Client: The target is a polymerase beta nucleotidyltransferase domain-containing protein from Thermofilum sp.

Target sequence: MDREILKIIRNSILDVAERYNIEIDRIILFGSRARGDHREDSDWDILIIVRDFYGKRVLDDFWLDVKRKLVGEGIISEILVVDREKYERYRHLTGFVYYWAEKEGILVT

Starting nanobody, numbered sequentially along the chain: QVQLQESGGGLVQAGGSLRLSCAASGNTSGAPIMGWYRQAPGKEREFVAAISIGGTTVYADSVKGRFTISRDNAKNTVYLQMNSLKPEDTAVYYCASLQYGYWGQGTQVTVSS

The two are predicted to dock like this:
Amino acid sequence: MDREILKIIRNSILDVAERYNIEIDRIILFGSRARGDHREDSDWDILIIVRDFYGKRVLDDFWLDVKRKLVGEGIISEILVVDREKYERYRHLTGFVYYWAEKEGILVT
Amino acid sequence: QVQLQESGGGLVQAGGSLRLSCAASGNTSGAPIMGWYRQAPGKEREFVAAISIGGTTVYADSVKGRFTISRDNAKNTVYLQMNSLKPEDTAVYYCASLQYGYWGQGTQVTVSS
Repeated sequence: MDREILKIIRNSILDVAERYNIEIDRIILFGSRARGDHREDSDWDILIIVRDFYGKRVLDDFWLDVKRKLVGEGIISEILVVDREKYERYRHLTGFVYYWAEKEGILVT
Repeated sequence: QVQLQESGGGLVQAGGSLRLSCAASGNTSGAPIMGWYRQAPGKEREFVAAISIGGTTVYADSVKGRFTISRDNAKNTVYLQMNSLKPEDTAVYYCASLQYGYWGQGTQVTVSS
């Protein structure tokens, strides 16, 4: 069941990204659902790694439209958006969520 | 408590069509993603199709182009239109609420050659 829901999440993110001409590098499920210790009502914690920095306004608008799309699908989510350069810079530092997404996350795409 | 009631199963000849229905009752605001799974004798339960409350659909490769999932949100009912049926589609079909892991009782679909 989680696999099928993740396909809906993936398709929703890719549809919004196409509208913004944003290239997705990776989508990572993290948090309790990736660890397998979640409740049925737990949020879907999603890290979206975009290929380039498209500017703060563009990425904020993209984040908002992804959030709106997933709400419309009935999916309660926590969405983080980061460009690939920033992800690679910080993914080894334990104070950043990128570390835990790298270590415990499930690649969605 | 969400209850899922399936209907529309039966016996059909290969190449024929069936339409399955699944009515959700109880606290149905908690069934935003619904779908169909199937289980043939001696096989594991497998995914068939799912639809979100927003209308986004997902299909197993084995049924793409032949099966169509749809929903009527006002009736809290999900449908599976099954066309061009094959003997390998023979299974018990289960309605599911994917986010909360609720299952219907199952409905038998038998496709004869």

Consultant: All structures and binding effects here are computed estimates that still need experimental confirmation.

Client: Is it correct to say that the T56N, Y100R mutant outperforms the starting nanobody?

Consultant: Yes, it is predicted to bind better, and becomes the incumbent. In CDR2, Asn56 still rests against target Ile8 but hydrogen-bonds to target Ser12 instead of Glu73. In CDR3, Tyr100 only grazes target Glu40, whereas positively charged Arg100 forms a salt bridge with it. Either mutation could supply the gain.

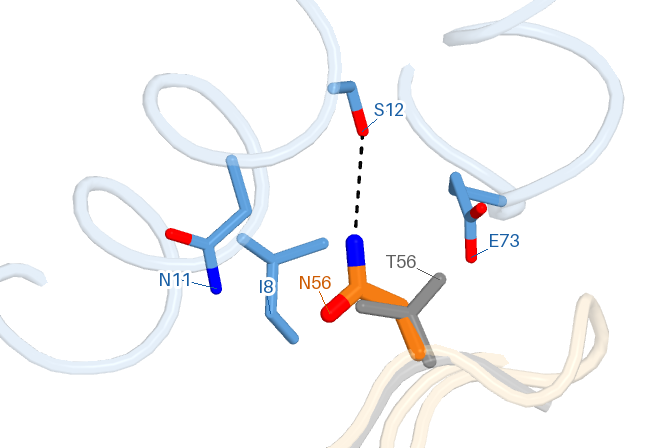
T56N beside target Ile8, Ser12 and Glu73, with the old side chain gray, the new one orange and target residues blue. Dashes in these pictures mark polar contacts in a single prediction; the description keeps to bonds found in a majority of the models.

Client: Do G54A, G55S and Y59D cost us anything in binding?

Consultant: Yes, predicted binding drops. Ala54 loses the backbone hydrogen bond that Gly54 makes with target Gly72, while Ser55 and Asp59 find no lasting contact. Binder Asn56 bonds to target Glu73 but leaves Ile8. Replacing the flexible glycines may reshape the loop.

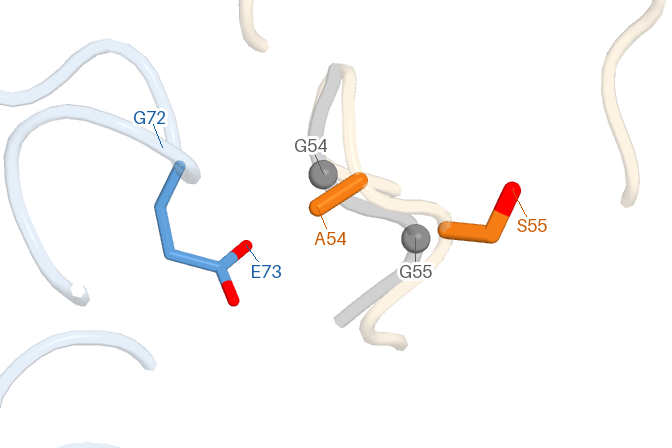
G54A and G55S near target Gly72 and Glu73.

Client: Do S52N, N56L and R100P weaken binding?

Consultant: Yes, severely in the prediction, with no reliable binding pose. In the incumbent, Ser52 and Asn56 hydrogen-bond to target Glu73 and Ser12 respectively, and Arg100 pairs with target Glu40. The mutant puts all these polar links at risk, so no single mutation can be blamed.

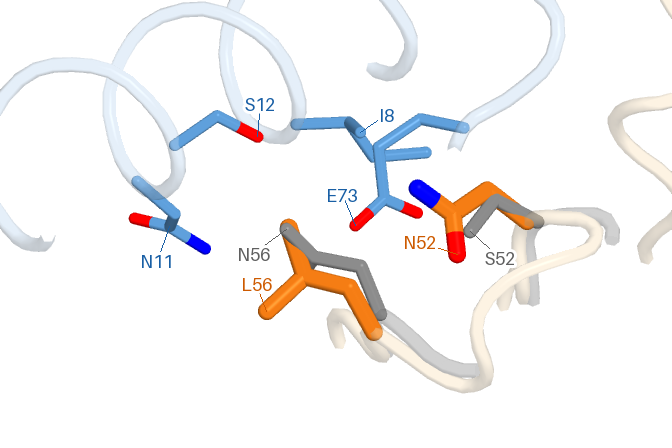
N56L and S52N laid onto the incumbent's pose, near target Ile8, Ser12 and Glu73.

Client: If I33V goes into the binder, is the complex more or less stable?

Consultant: Less stable, as modelled. Ile33 in CDR1 nestles against target Ile5, Ile8 and Ile75, while the shorter valine reaches only Ile5. It probably underfills this hydrophobic patch. New contacts from binder Gln99 to target Ile75 and binder Tyr102 to target Glu40 do not compensate.

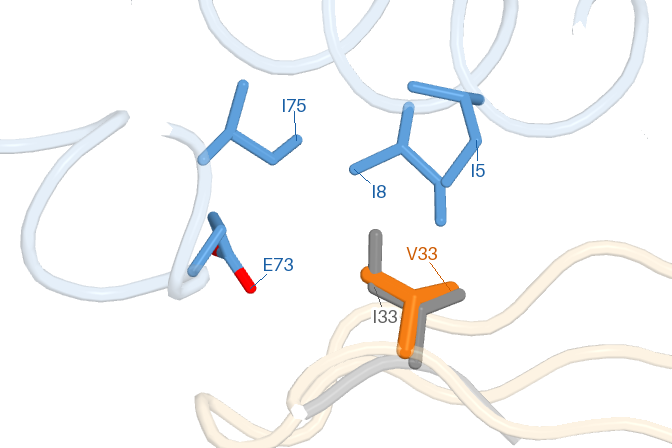
I33V among target Ile5, Ile8 and Ile75.

Client: Estimate whether combining G54T, V58D and Q99G improves, impairs or maintains binding.

Consultant: It is expected to impair binding greatly, and the binder's placement becomes uncertain. Val58 lies against target Lys7 and Ile8, where aspartate would bring charge to a partly nonpolar surface. Gln99's side chain, which meets target Ile5, disappears, and Thr54 may disturb the backbone bond to target Gly72. Any of these could matter.

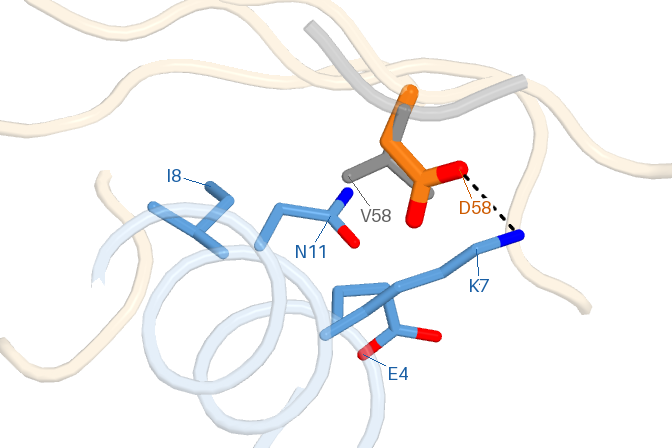
V58D near target Glu4, Lys7, Ile8 and Asn11.

Client: Would a mutant with I33K and R100N lose its grip on the target?

Consultant: Yes, its predicted grip loosens sharply, leaving no trustworthy pose. Lys33 would push a charge among target Ile5, Ile8 and Ile75, while Asn100 gives up the salt bridge to target Glu40. Burying an unpaired charge is usually costly, though that effect is not isolated here.

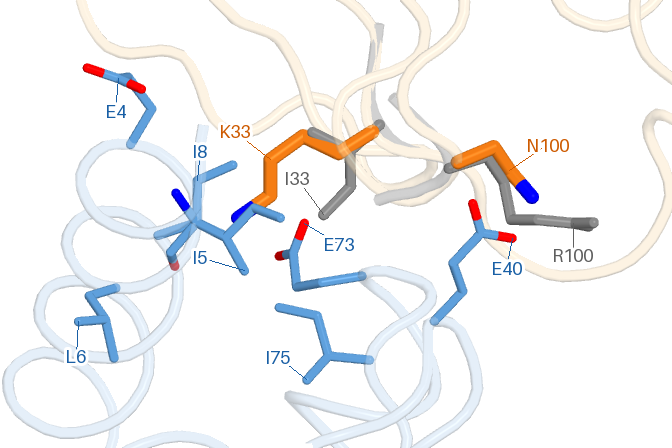
I33K and R100N overlaid on the incumbent's pose, with target Ile5, Ile8, Glu40 and Ile75.

Client: Is it fair to say that N56Y outperforms the incumbent?

Consultant: No, it is predicted to underperform. Tyr56 keeps contact with target Ile8 and adds packing against Asn11, but its hydrogen bond goes to target Asn11 rather than Ser12. The Ser12 bond may be the more useful, although the contacts do not settle this.

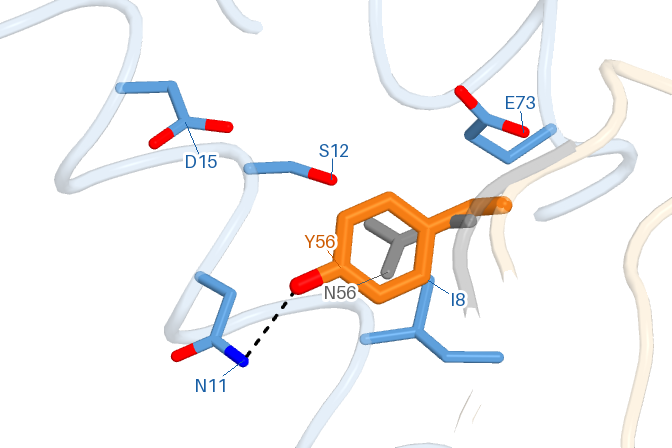
N56Y beside target Ile8, Asn11 and Ser12.

Client: Does G54L cost us any binding?

Consultant: No, it gains predicted binding and is carried forward. Gly54 offers a backbone hydrogen bond to target Gly72. Leu54 has a backbone-mediated bond with target Glu73 instead, and lies across both residues. That added packing plausibly outweighs binder Ser52's loss of packing against target Glu73.

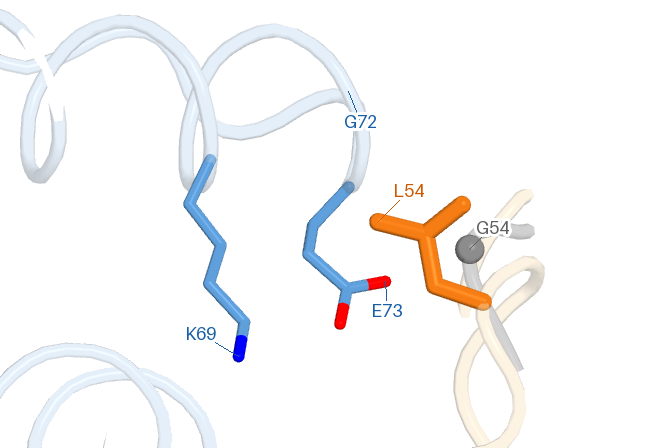
G54L beside target Lys69, Gly72 and Glu73.

Client: Do L54S and N56S weaken binding?

Consultant: Yes, they are expected to. Ser54 hydrogen-bonds to target Glu73 but lacks leucine's packing. Ser56 hardly reaches the target, giving up Asn56's hydrogen bonds to target Asn11, Ser12 and the Ile8 backbone. Binder Pro32 gains packing against target Glu73, while binder Gln99 leaves target Ile5. The serines seem too small to cover this surface.

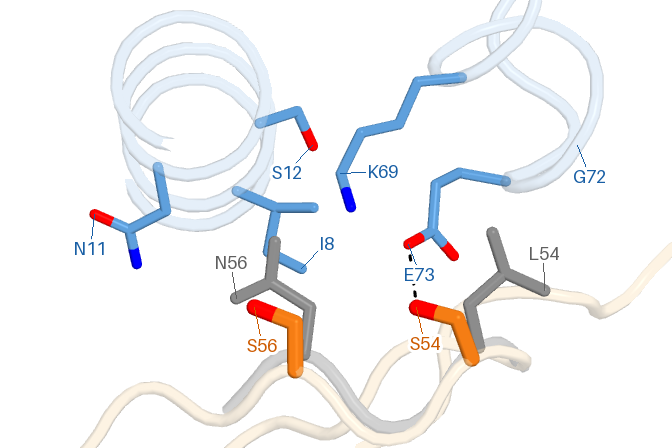
N56S and L54S with target Ile8, Asn11, Ser12, Gly72 and Glu73.

Client: With Q99L and R100Q in the binder, is the complex more or less stable?

Consultant: More stable by prediction, so both join the incumbent. Leu99 keeps Gln99's contact with target Ile5 and trades a hydrogen bond to the target's Gly74 backbone for packing against Ile75. Gln100 loses the salt bridge to target Glu40, and binder Ile33 slips off target Ile5. A better hydrophobic match at position 99 may outweigh those losses.

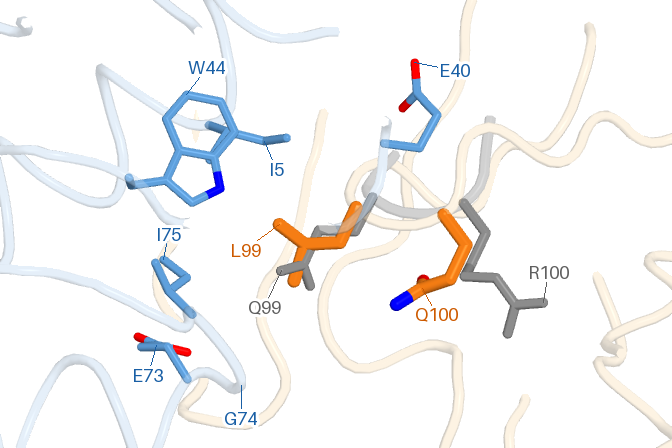
Q99L and R100Q near target Ile5, Glu40, Gly74 and Ile75.

Client: Would you estimate that A96V, L98V and L99H improve, impair or maintain binding?

Consultant: They impair computed binding heavily, and no dependable pose emerges. Leu98 covers target Met1, Glu4 and Ile5, and Leu99 covers target Ile5 and Ile75. A shorter valine and a more polar histidine could undo that packing. Ala96 only brushes target Met1, so its mutation's role is unclear.

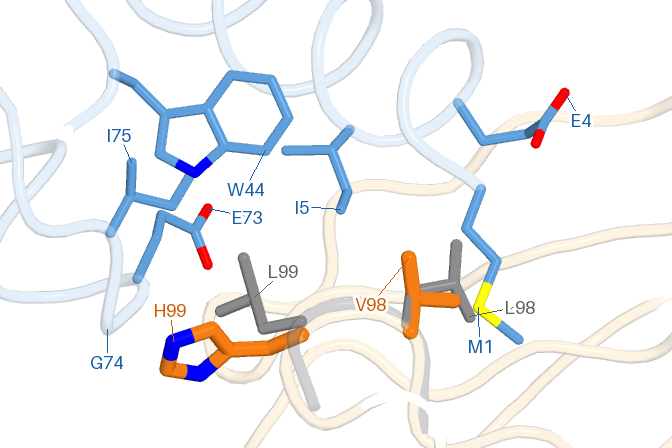
L98V and L99H placed on the incumbent's pose, with target Met1, Glu4, Ile5 and Ile75.

Client: Would the N56H, S97L mutant lose grip?

Consultant: Yes, its modelled grip is far looser. His56 gives up Asn56's hold on target Ile8 and hydrogen bond to Asn11. It instead touches target Asn11 and Ser12 and bonds to Asp15 and Glu73. Binder residue 97 skims target Met1 either way. Leaving Ile8 may hurt, but the contacts do not explain so large a drop.

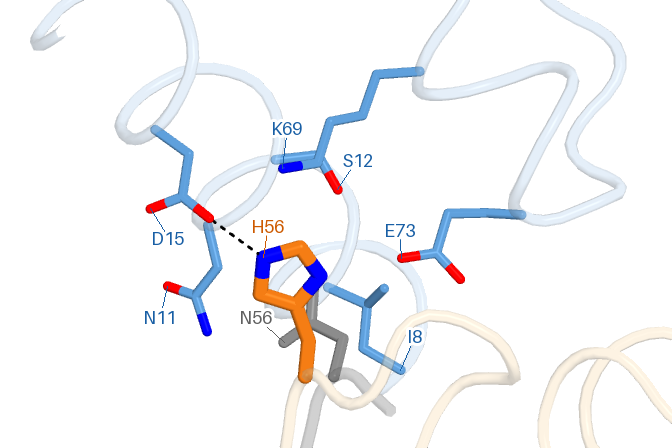
N56H among target Ile8, Asn11, Ser12, Asp15 and Glu73.

Client: Is it correct that the P32H, N56W, Y102V mutant outperforms the incumbent?

Consultant: Yes, it is predicted to, and takes its place. Trp56 spreads its broad ring along the target helix from Ile8 over Asn11, Ser12 and Asp15, hydrogen-bonding to Ser12. His32 adds target Glu73 to proline's contact with Gly74, while Val102, like tyrosine, scarcely meets target Met1. Other contacts shift, with binder Leu99 gaining target Gly74 and binder Leu98 leaving target Glu4. Wider coverage plausibly helps, but the credit belongs to the set.

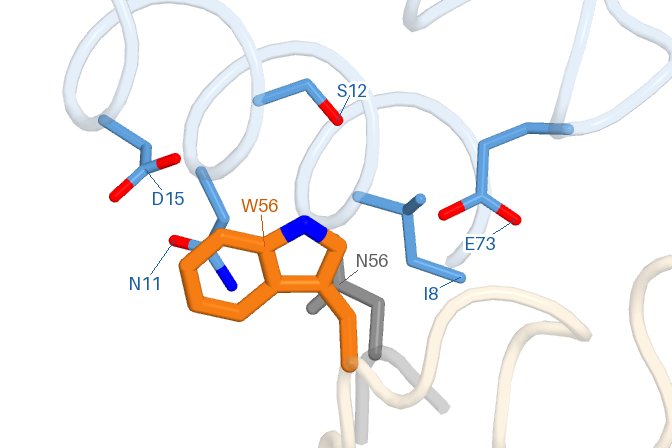
N56W alongside target Ile8, Asn11, Ser12 and Asp15.

Client: Does L98R cost us anything?

Consultant: Yes, a great deal of predicted binding, and the binder cannot be placed reliably. Leu98 sits against target Met1 and Ile5. A long, charged arginine probably suits these nonpolar side chains poorly, despite acidic target residues nearby.

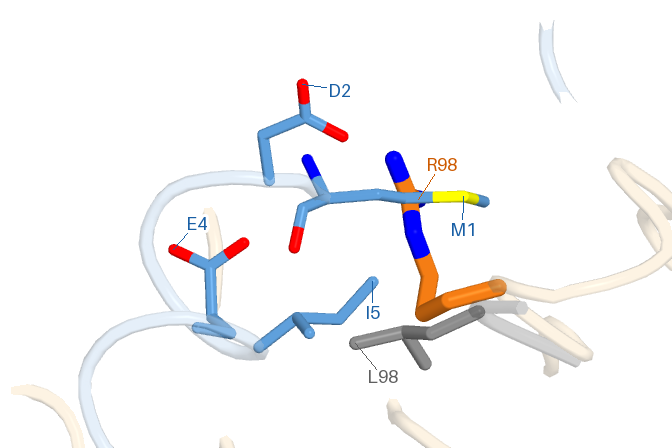
L98R superimposed on the incumbent's pose, near target Met1, Asp2, Glu4 and Ile5.

Client: Does L98I weaken binding?

Consultant: Yes, computed binding is weaker. Ile98 still meets target Met1 and Ile5, but binder Trp56 loses its hydrogen bond to target Ser12. Branching closer to the backbone may alter how the binder seats, suggesting that shape matters as well as hydrophobicity.

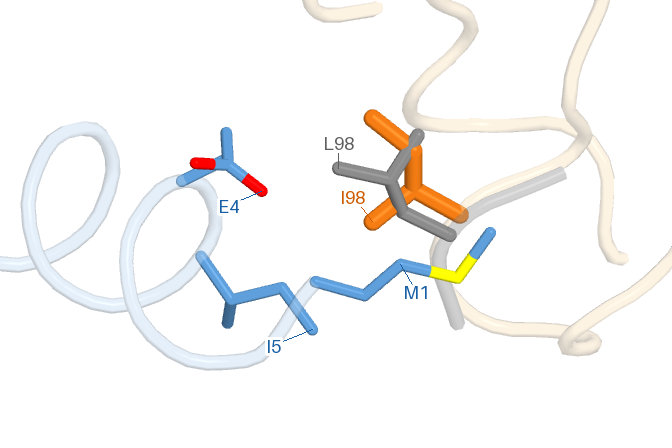
L98I beside target Met1, Glu4 and Ile5.

Client: If S52A and T57F go in, is the complex more or less stable?

Consultant: Much less stable in the prediction, with no convincing pose. Alanine lacks the hydroxyl through which Ser52 can hydrogen-bond to target Glu73. Thr57 only grazes target Asn11, but a bulky phenylalanine might disturb CDR2. Either could be responsible.

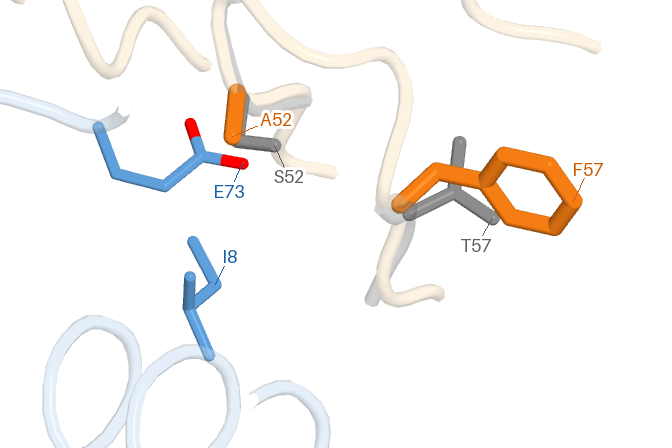
S52A and T57F near target Ile8 and Glu73.

Client: Estimate whether L98W with L99F improves, impairs or maintains binding.

Consultant: The pair is expected to impair it badly, leaving the pose unresolved. The binder's leucines fit against target Met1, Ile5, Gly74 and Ile75. Aromatic replacements remain hydrophobic, but their larger, rigid rings may not fit the same space.

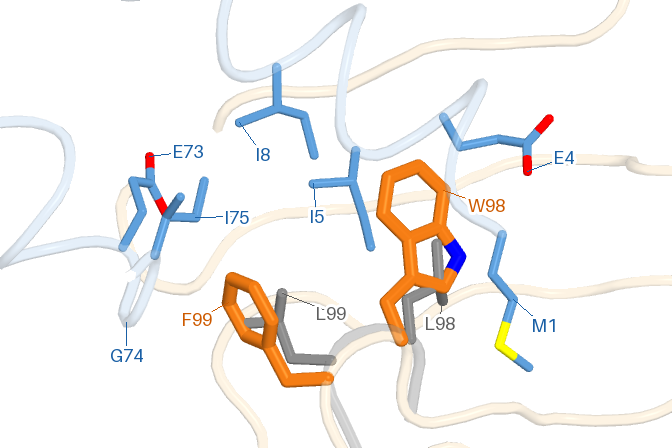
L99F and L98W laid onto the incumbent's pose, with target Met1, Ile5, Gly74 and Ile75.

Client: Would a mutant carrying S52N and W56G lose its grip?

Consultant: Yes, its predicted grip loosens drastically, and no credible pose remains. Glycine removes the whole ring that Trp56 lays along the target helix, and Asn52 may not reproduce serine's hydrogen bond to target Glu73. Their effects cannot be separated.

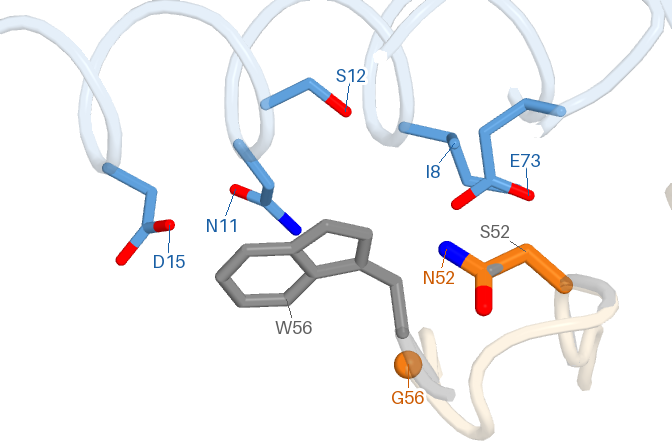
W56G and S52N overlaid on the incumbent's pose, with target Ile8, Asn11, Ser12, Asp15 and Glu73.

Client: Which design comes out best overall?

Consultant: The one carrying P32H, G54L, T56W, Q99L, Y100Q and Y102V relative to the start. It is predicted to bind far better than the starting nanobody, with a confidently modelled interface.

Final sequence: QVQLQESGGGLVQAGGSLRLSCAASGNTSGAHIMGWYRQAPGKEREFVAAISILGWTVYADSVKGRFTISRDNAKNTVYLQMNSLKPEDTAVYYCASLLQGVWGQGTQVTVSS

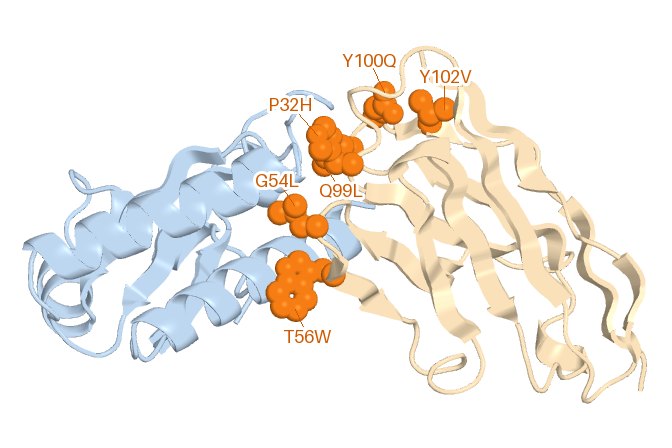
The whole final complex, with the target pale blue, the binder pale orange and side chains that differ from the start as orange spheres.

Client: What does this target want from a binder?

Consultant: The predictions favor closely fitted aliphatic side chains over target Met1, Ile5, Ile8 and Ile75, supplied by binder Ile33, Leu98 and Leu99. In CDR2 they favor leucine at 54 across target Gly72 and Glu73, a small hydrogen-bonding serine at 52 facing Glu73, and tryptophan at 56, covering target Ile8 while bonding to Ser12. Single mutations support the choices at 33, 54 and 98, whereas the others rest on combined changes.

Binder His32 and Ile53 also engage the target's Glu73 region. Framework Tyr37 and Phe47 meet target Glu4, Val58 meets target Lys7, and Trp103 meets target Met1, though none is tested alone. The salt bridge to target Glu40 appears dispensable.

The predictions argue against putting charge into the hydrophobic patch, shortening binder residues 33, 54 or 56, replacing Ser52, or placing aromatic rings at both 98 and 99. Even swapping Leu98 for isoleucine lowers predicted binding, so side-chain shape deserves as much care as chemistry.